Fitting a minibinder to an XRE family regulator

A protein surface that mixes oily side chains with polar groups poses two problems at once. A binder has to cover the oily parts without crowding them, and it has to replace the hydrogen bonds to water that any buried polar group gives up. Here the surface belongs to an XRE family transcriptional regulator from Bacillota, possibly just one domain of it.

Target sequence: MEVAEVSRTKFDPYVIGNNIRDLREKRKMTQMKAAEEMDMSLCHYARIEEGSKGMSIQMLFRFINFYKTDANTILGTHLGRLV

Starting minibinder, 93 residues: SFDFLKYFFDEETLEELKEIVGDPSDEAKPENMKAGAKAAKEVKKEVKKKGIKDPDKILKVFLKKMKKLAKGYKFSKADVMIALLILFELLFQ

Modelled complex:
């Protein structure tokens, strides 16, 4: 298996949800506190972490800004870093 | 395979993306990625000059630029998303 096959686009809601959960847990925040910071309901936030509800691009922008991270870290991808 | 555009975008934006995406594959191509990167740099310059910080407005500027480029490029879904991710990288430098 070569690096090119690993770089194929994979937007897996389960992977994304787990990455968001990890970022929250590193800050020792509850889901309720995180949902408040993201200006969304607890139910919506919890479903994003479970991978059962989509994250809008606007929410992605907010996650990047809040957690001081980048899109690839949240998405589990390596896209766009080559430029 | 997962349709990642529905994951990120509402129905109105998905309709607009139909005018931008001309290649049905999920694969990004080098010439398309180069065009997308240039568009991302132009979008960053415009939003910084105008003081635009609202993600909805930033997305609108990006989509308008990509729609113009789609006249000469056959973008895939991956091409469009890579260009958007490049824009986010440029904005958070």
């Amino acid at each position: 298996m070569e690096v090119a096959e690993v770089s194929r686009t994979k937007f897996d809601p389960y992977v994304i949800g787990n990455n968001i959960r990890d970022l929250r847990e590193k800050r020792k925040m509850t889901q309720m506190k995180a949902a408040e910071e993201m200006d969304m309901s607890l139910c919506h936030y919890a479903r994003i972490e479970e991978g059962s509800k989509g994250m809008s691009i606007q929410m992605l922008f907010r996650f990047i800004n809040f957690y001081k991270t980048d899109a690839n870290t949240i998405l589990g991808t390596h896209l766009g870093r080559l430029v | 395979s997962f349709d990642f555009l529905k994951y990120f975008f509402d129905e109105e934006t998905l309709e607009e993306l139909k005018e931008i995406v001309g290649d049905p594959s999920d694969e990004a191509k080098p010439e398309n990625m180069k065009a997308g990167a240039k568009a991302a740099k132009e979008v960053k310059k415009e939003v910084k000059k105008k003081g635009i910080k609202d993600p909805d407005k930033i997305l609108k500027v990006f989509l308008k630029k990509m729609k113009k480029l789609a006249k000469g490029y056959k973008f895939s879904k991956a091409d469009v998303m890579i260009a958007l991710l490049i824009l986010f990288e440029l904005l958070f430098q």

Every complex described here is modelled, so structures and binding outcomes alike are predictions, not measurements. Each round mutates the best binder so far, called the incumbent, and is judged against it. At the outset, the binder meets the target mainly through its helices 1, 4 and 5.

Round 1 tries F92→L in helix 5, where the phenylalanine rests against target F61, I64 and N65. It would seem that the mutation leaves predicted affinity lower, and it is dropped. The model finds no reliable placement for the variant; leucine may cover this patch less well than a broad ring.

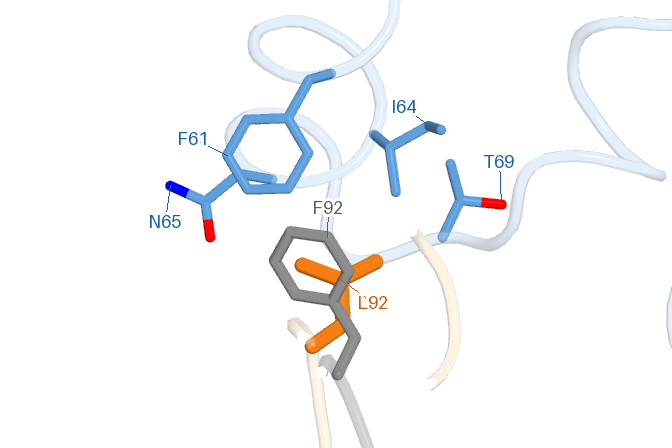
F92→L beside target F61, I64 and N65, with the old side chain gray, the new one orange and target residues blue. Here and below, any dashes link polar atoms that lie close in one sampled model; some don't hold up in repeat predictions, and the text doesn't count them.

Round 2 makes Y7→I in helix 1, replacing a tyrosine that lies against target P13, I16 and G54. The mutation compromises predicted affinity and is set aside. The bound arrangement is uncertain, but the starting interface may depend on the tyrosine's reach.

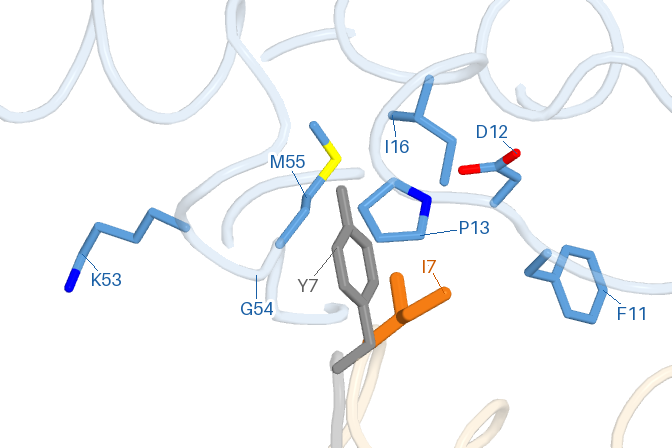
Y7→I with target P13, I16, G54 and M55.

Round 3 tests A78→M in helix 5, where alanine has no lasting contact with the target. Relative to the incumbent, predicted binding improves greatly, and the mutation is kept. Methionine reaches target T9 and F11, probably filling empty space with its flexible, nonpolar chain. Elsewhere, binder A28 gains a backbone hydrogen bond to target S7 and binder P30 meets target V3, while binder F8 stops packing against target I57.

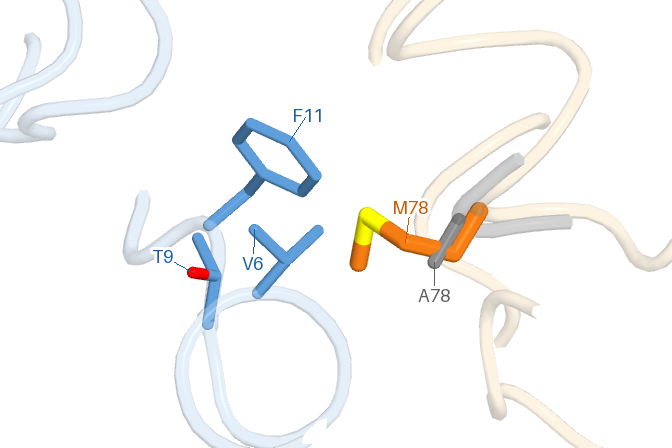
A78→M with target V6, T9 and F11.

Round 4 combines F88→I/E89→L in helix 5. The phenylalanine touches target I57, L60 and F61, while the glutamate, initially paired with target R81, now only grazes target D70. The variant shows better predicted binding and becomes the incumbent. Isoleucine retains target F61, and leucine meets target N72 and L79. Among other shifts, binder I82 reaches target L79, and binder F8 regains packing with target I57 but loses their backbone hydrogen bond. Trading an underused charge for nonpolar contact plausibly helps, though neither mutation is tested alone.

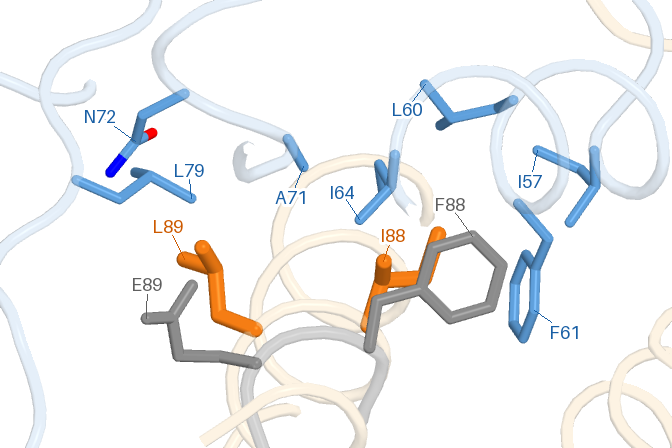
F88→I/E89→L with target I57, L60, F61, N72 and L79.

Round 5 pairs D56→E/M81→R. The aspartate in helix 4 hydrogen-bonds to target Q58, and the methionine in helix 5 leans on target F11. It would seem that the pair leaves predicted affinity far lower, so the incumbent stays. No dependable complex emerges. Burying arginine's charge could be costly, as could lengthening the hydrogen-bonding side chain.

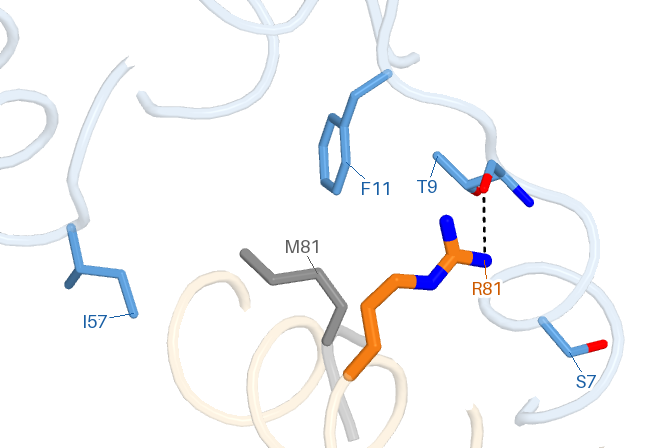
M81→R with target T9, F11 and I57.

Round 6 applies Y7→I to the current incumbent, whose tyrosine touches target P13, I16, G54 and M55 and shares a backbone hydrogen bond with the last. The mutation essentially spares predicted affinity, but is not adopted. Isoleucine contacts target F11 and P13 and keeps the backbone bond, which needs no particular side chain. The contrast with round 2 suggests that the intervening mutations make the ring less necessary.

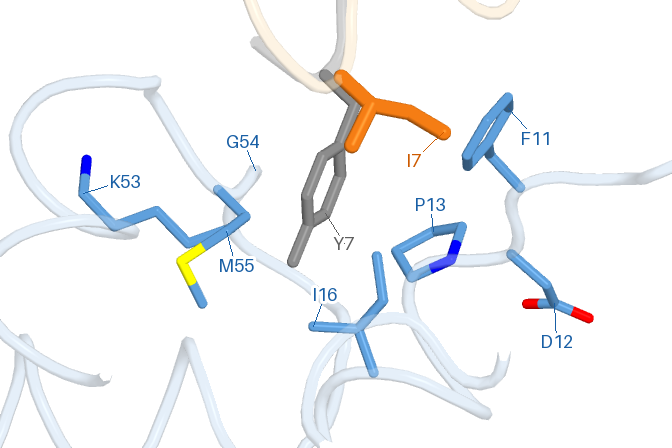
Y7→I with target F11, P13, I16 and M55.

Round 7 changes helix 4 with D56→K/I58→Y. The aspartate bonds to target Q58, and the isoleucine sits against target F61. Relative to the incumbent, predicted binding deteriorates sharply, and both are discarded. Without a trustworthy structure, charge reversal and added bulk are each possible causes.

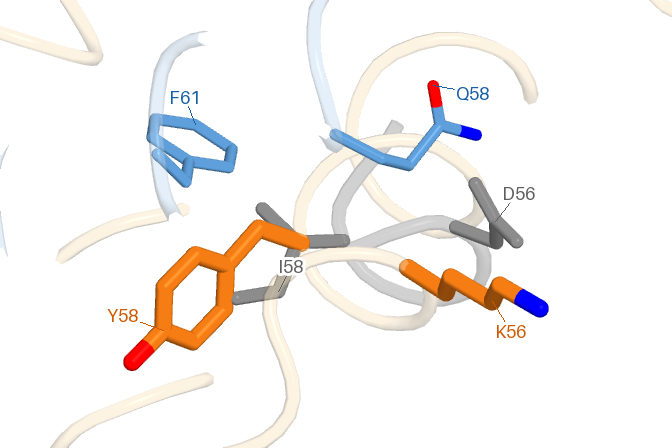
D56→K/I58→Y with target Q58 and F61.

Round 8 tries Y7→K/I86→F. The tyrosine covers target P13, I16, G54 and M55, while the isoleucine in helix 5 touches target M1. The variant shows much poorer predicted binding and is dropped. Its placement is unresolved. Lysine may suit a largely nonpolar patch less well than tyrosine or isoleucine, but the new phenylalanine could also be responsible.

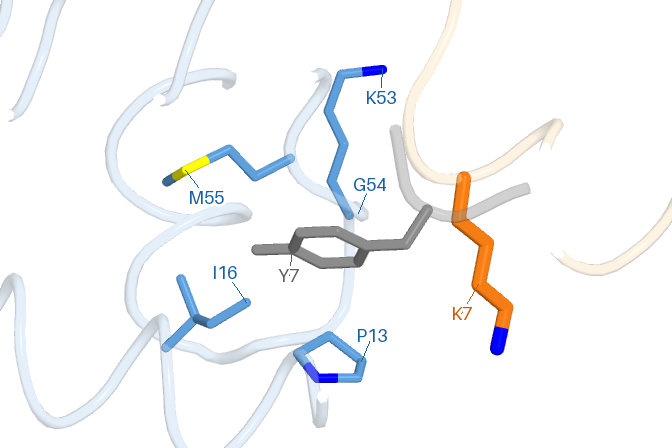
Y7→K with target P13, I16, K53 and M55.

Round 9 makes P30→N/L84→Q, replacing a helix 3 contact with target V3 and a helix 5 contact with target I57. It would seem that these mutations leave predicted affinity far lower, and neither is kept. The model cannot settle on a complex. Both put amides against hydrocarbon side chains, which probably fail to repay the cost of shedding water.

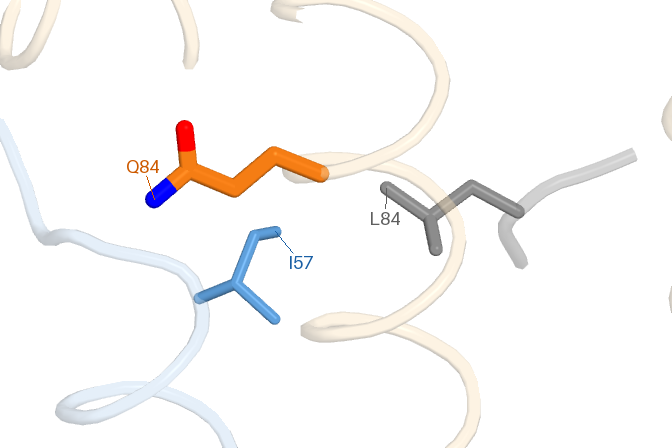
L84→Q beside target I57, with the variant laid onto the earlier design's pose.

Round 10 tests M78→Y/L91→V in helix 5, where methionine touches target F11 and leucine touches target F61. The pair severely compromises predicted affinity and is set aside. New contacts cannot be assigned reliably. A rigid ring may not fit where methionine bends, or valine may fall short of its partner.

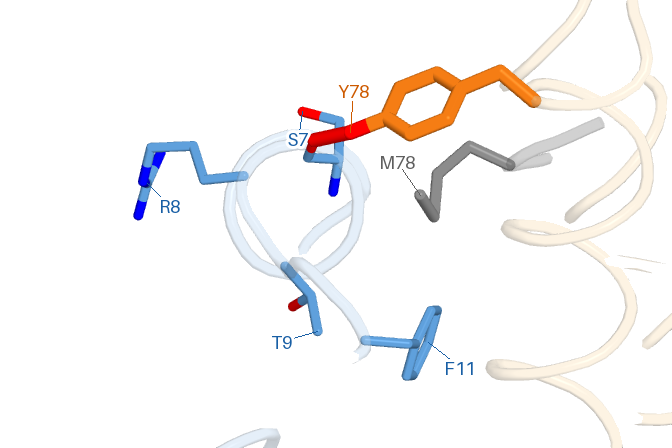
M78→Y with target S7, T9 and F11.

Round 11 combines F8→T/Q93→Y. The phenylalanine in helix 1 sits among target F11, I57 and L75, whereas the terminal glutamine has no regular partner. Relative to the incumbent, predicted binding deteriorates greatly, and the pair is dropped. No clear binding mode appears. Losing the well-surrounded ring is the likelier cause, though the two changes are not separated.

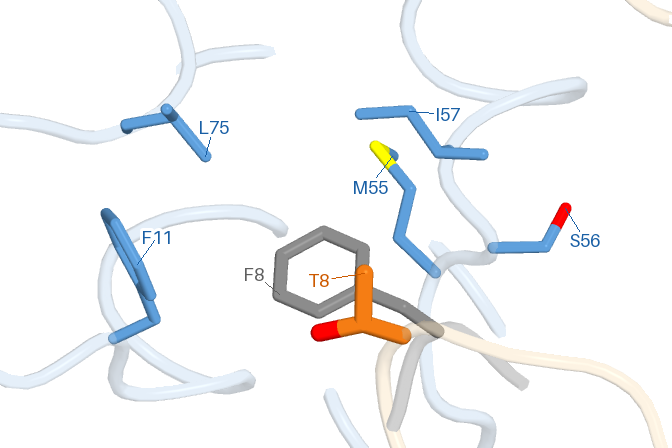
F8→T with target F11, I57 and L75.

Round 12 makes M33→I in helix 3, where methionine contacts target V3 and V6. The variant shows roughly unchanged predicted binding, and the incumbent stays. Isoleucine holds only target V6, while binder L85 picks up target A71 and T77. Either nonpolar side chain appears adequate here.

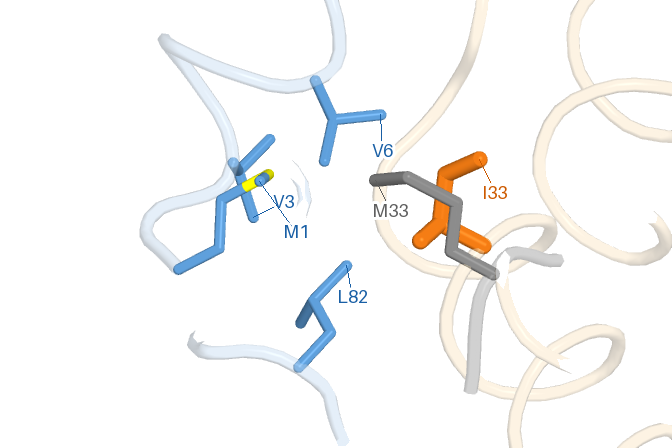
M33→I with target V3 and V6.

Round 13 tries M81→F, at the methionine facing target F11. It would seem that the mutation leaves predicted affinity lower, and it is not kept. Phenylalanine touches the same partner, so the contacts do not explain the loss. Methionine's flexibility may allow a better fit.

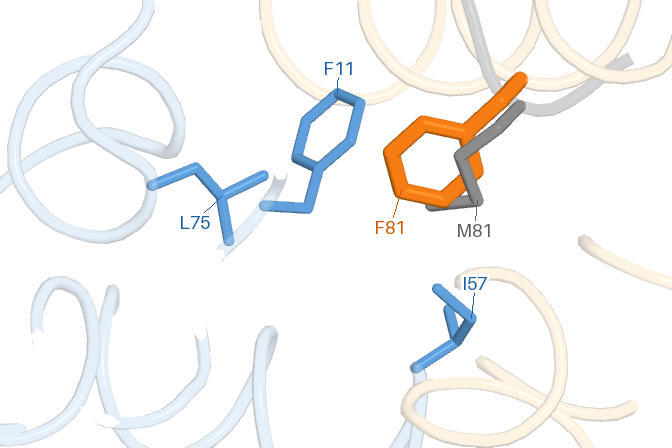
M81→F with target F11, I57 and L75.

Round 14 tests L85→W in helix 5, where leucine lies among target F11, L75 and L79. The mutation badly compromises predicted affinity and is discarded. Yet tryptophan keeps those partners, adds target T9 and T77, and hydrogen-bonds to target N72 and T77, with further contacts appearing elsewhere. These gains cannot account for the outcome. Perhaps the large ring strains its surroundings: touching more residues need not mean fitting better.

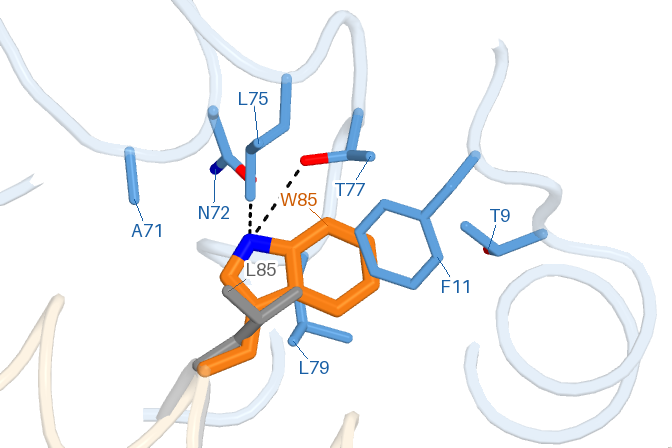
L85→W with target F11, N72, L75, T77 and L79.

Round 15 pairs M78→Q/F92→L. The methionine meets target F11, and the phenylalanine covers target F61, I64 and N65. Relative to the incumbent, predicted binding deteriorates steeply, and both are dropped. The geometry is uncertain. F92→L is unfavorable alone in round 1, and a polar glutamine beside target F11 may add to the cost.

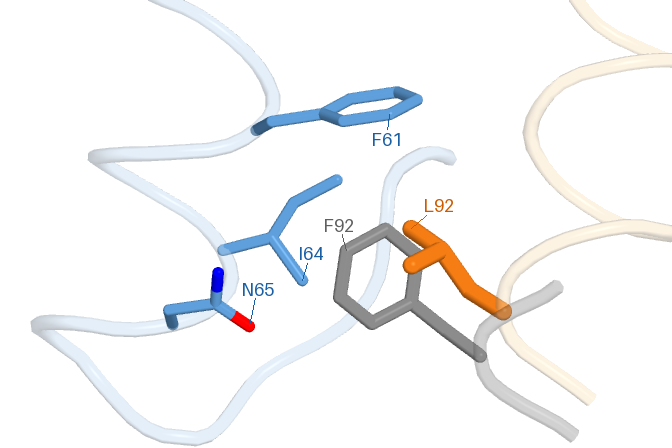
F92→L with target F61, I64 and N65.

Round 16 makes F92→S, again replacing the ring that covers target F61, I64 and N65. The variant shows poorer predicted binding and is set aside. Serine only brushes target I64. Together with the leucine result, this suggests that the patch prefers a large, flat side chain.

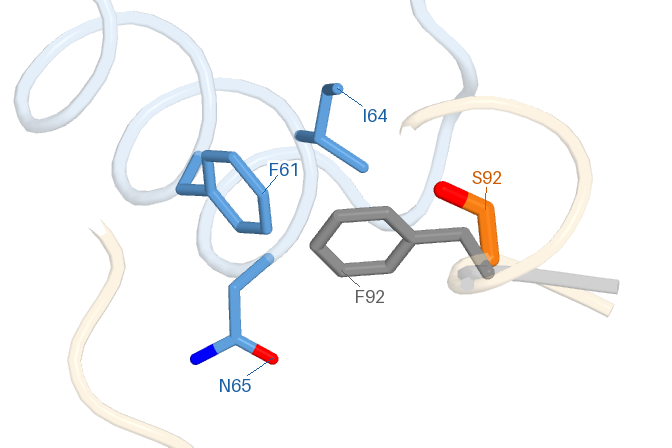
F92→S with target F61, I64 and N65.

Round 17 combines F4→P/M33→I/L85→V. The phenylalanine in helix 1 touches target F11, the methionine target V3 and V6, and the leucine target F11, L75 and L79. It would seem that the combination leaves predicted affinity higher, and it becomes the incumbent. All three positions keep their partners, and isoleucine adds target S7. Binder F2 now reaches target F11, while binder F8 leaves that ring and gains target M55 and L60. Smaller side chains may let helix 1 settle differently. M33→I is about neutral alone, and no single mutation can be credited.

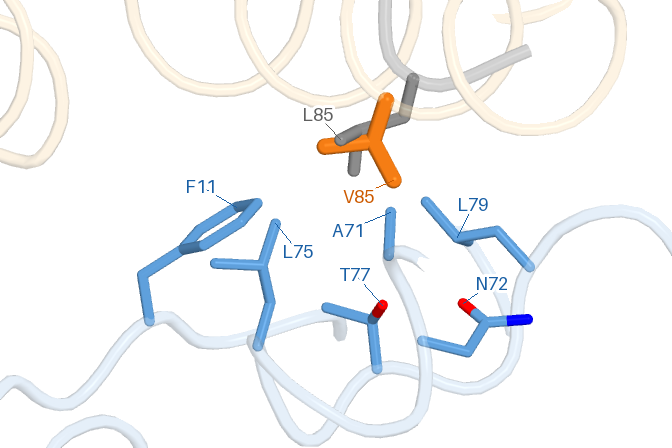
L85→V with target F11, L75 and L79.

The best design therefore carries F4→P/M33→I/A78→M/L85→V/F88→I/E89→L. Its interface is modelled with confidence, and it is predicted to bind far better than the start.

Final sequence: SFDPLKYFFDEETLEELKEIVGDPSDEAKPENIKAGAKAAKEVKKEVKKKGIKDPDKILKVFLKKMKKLAKGYKFSKMDVMIALVILILLLFQ

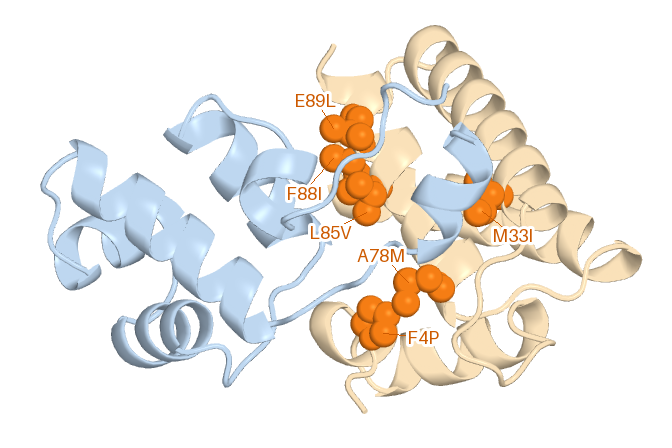
The whole final complex, with the target pale blue, the binder pale orange and side chains that differ from the start as orange spheres.

The predictions favor a broad, closely fitted nonpolar face. Around target F11, they prefer flexible methionines at binder positions 78 and 81 and a modest aliphatic residue at 85. Around target F61, they favor phenylalanine at binder position 92, accompanied in the best design by aliphatic residues at 88 and 91, with leucine at 89 reaching target L79. Evidence from combined mutations, which is less direct, supports keeping binder F8 and L84 against target I57 and binder D56 bonded to target Q58. Binder position 33 accepts methionine or isoleucine, and position 7 tolerates isoleucine only in the later background. The predictions argue against putting charges or amides into the nonpolar contacts, shrinking the ring at binder position 92, and introducing bulky aromatics at 81 or 85.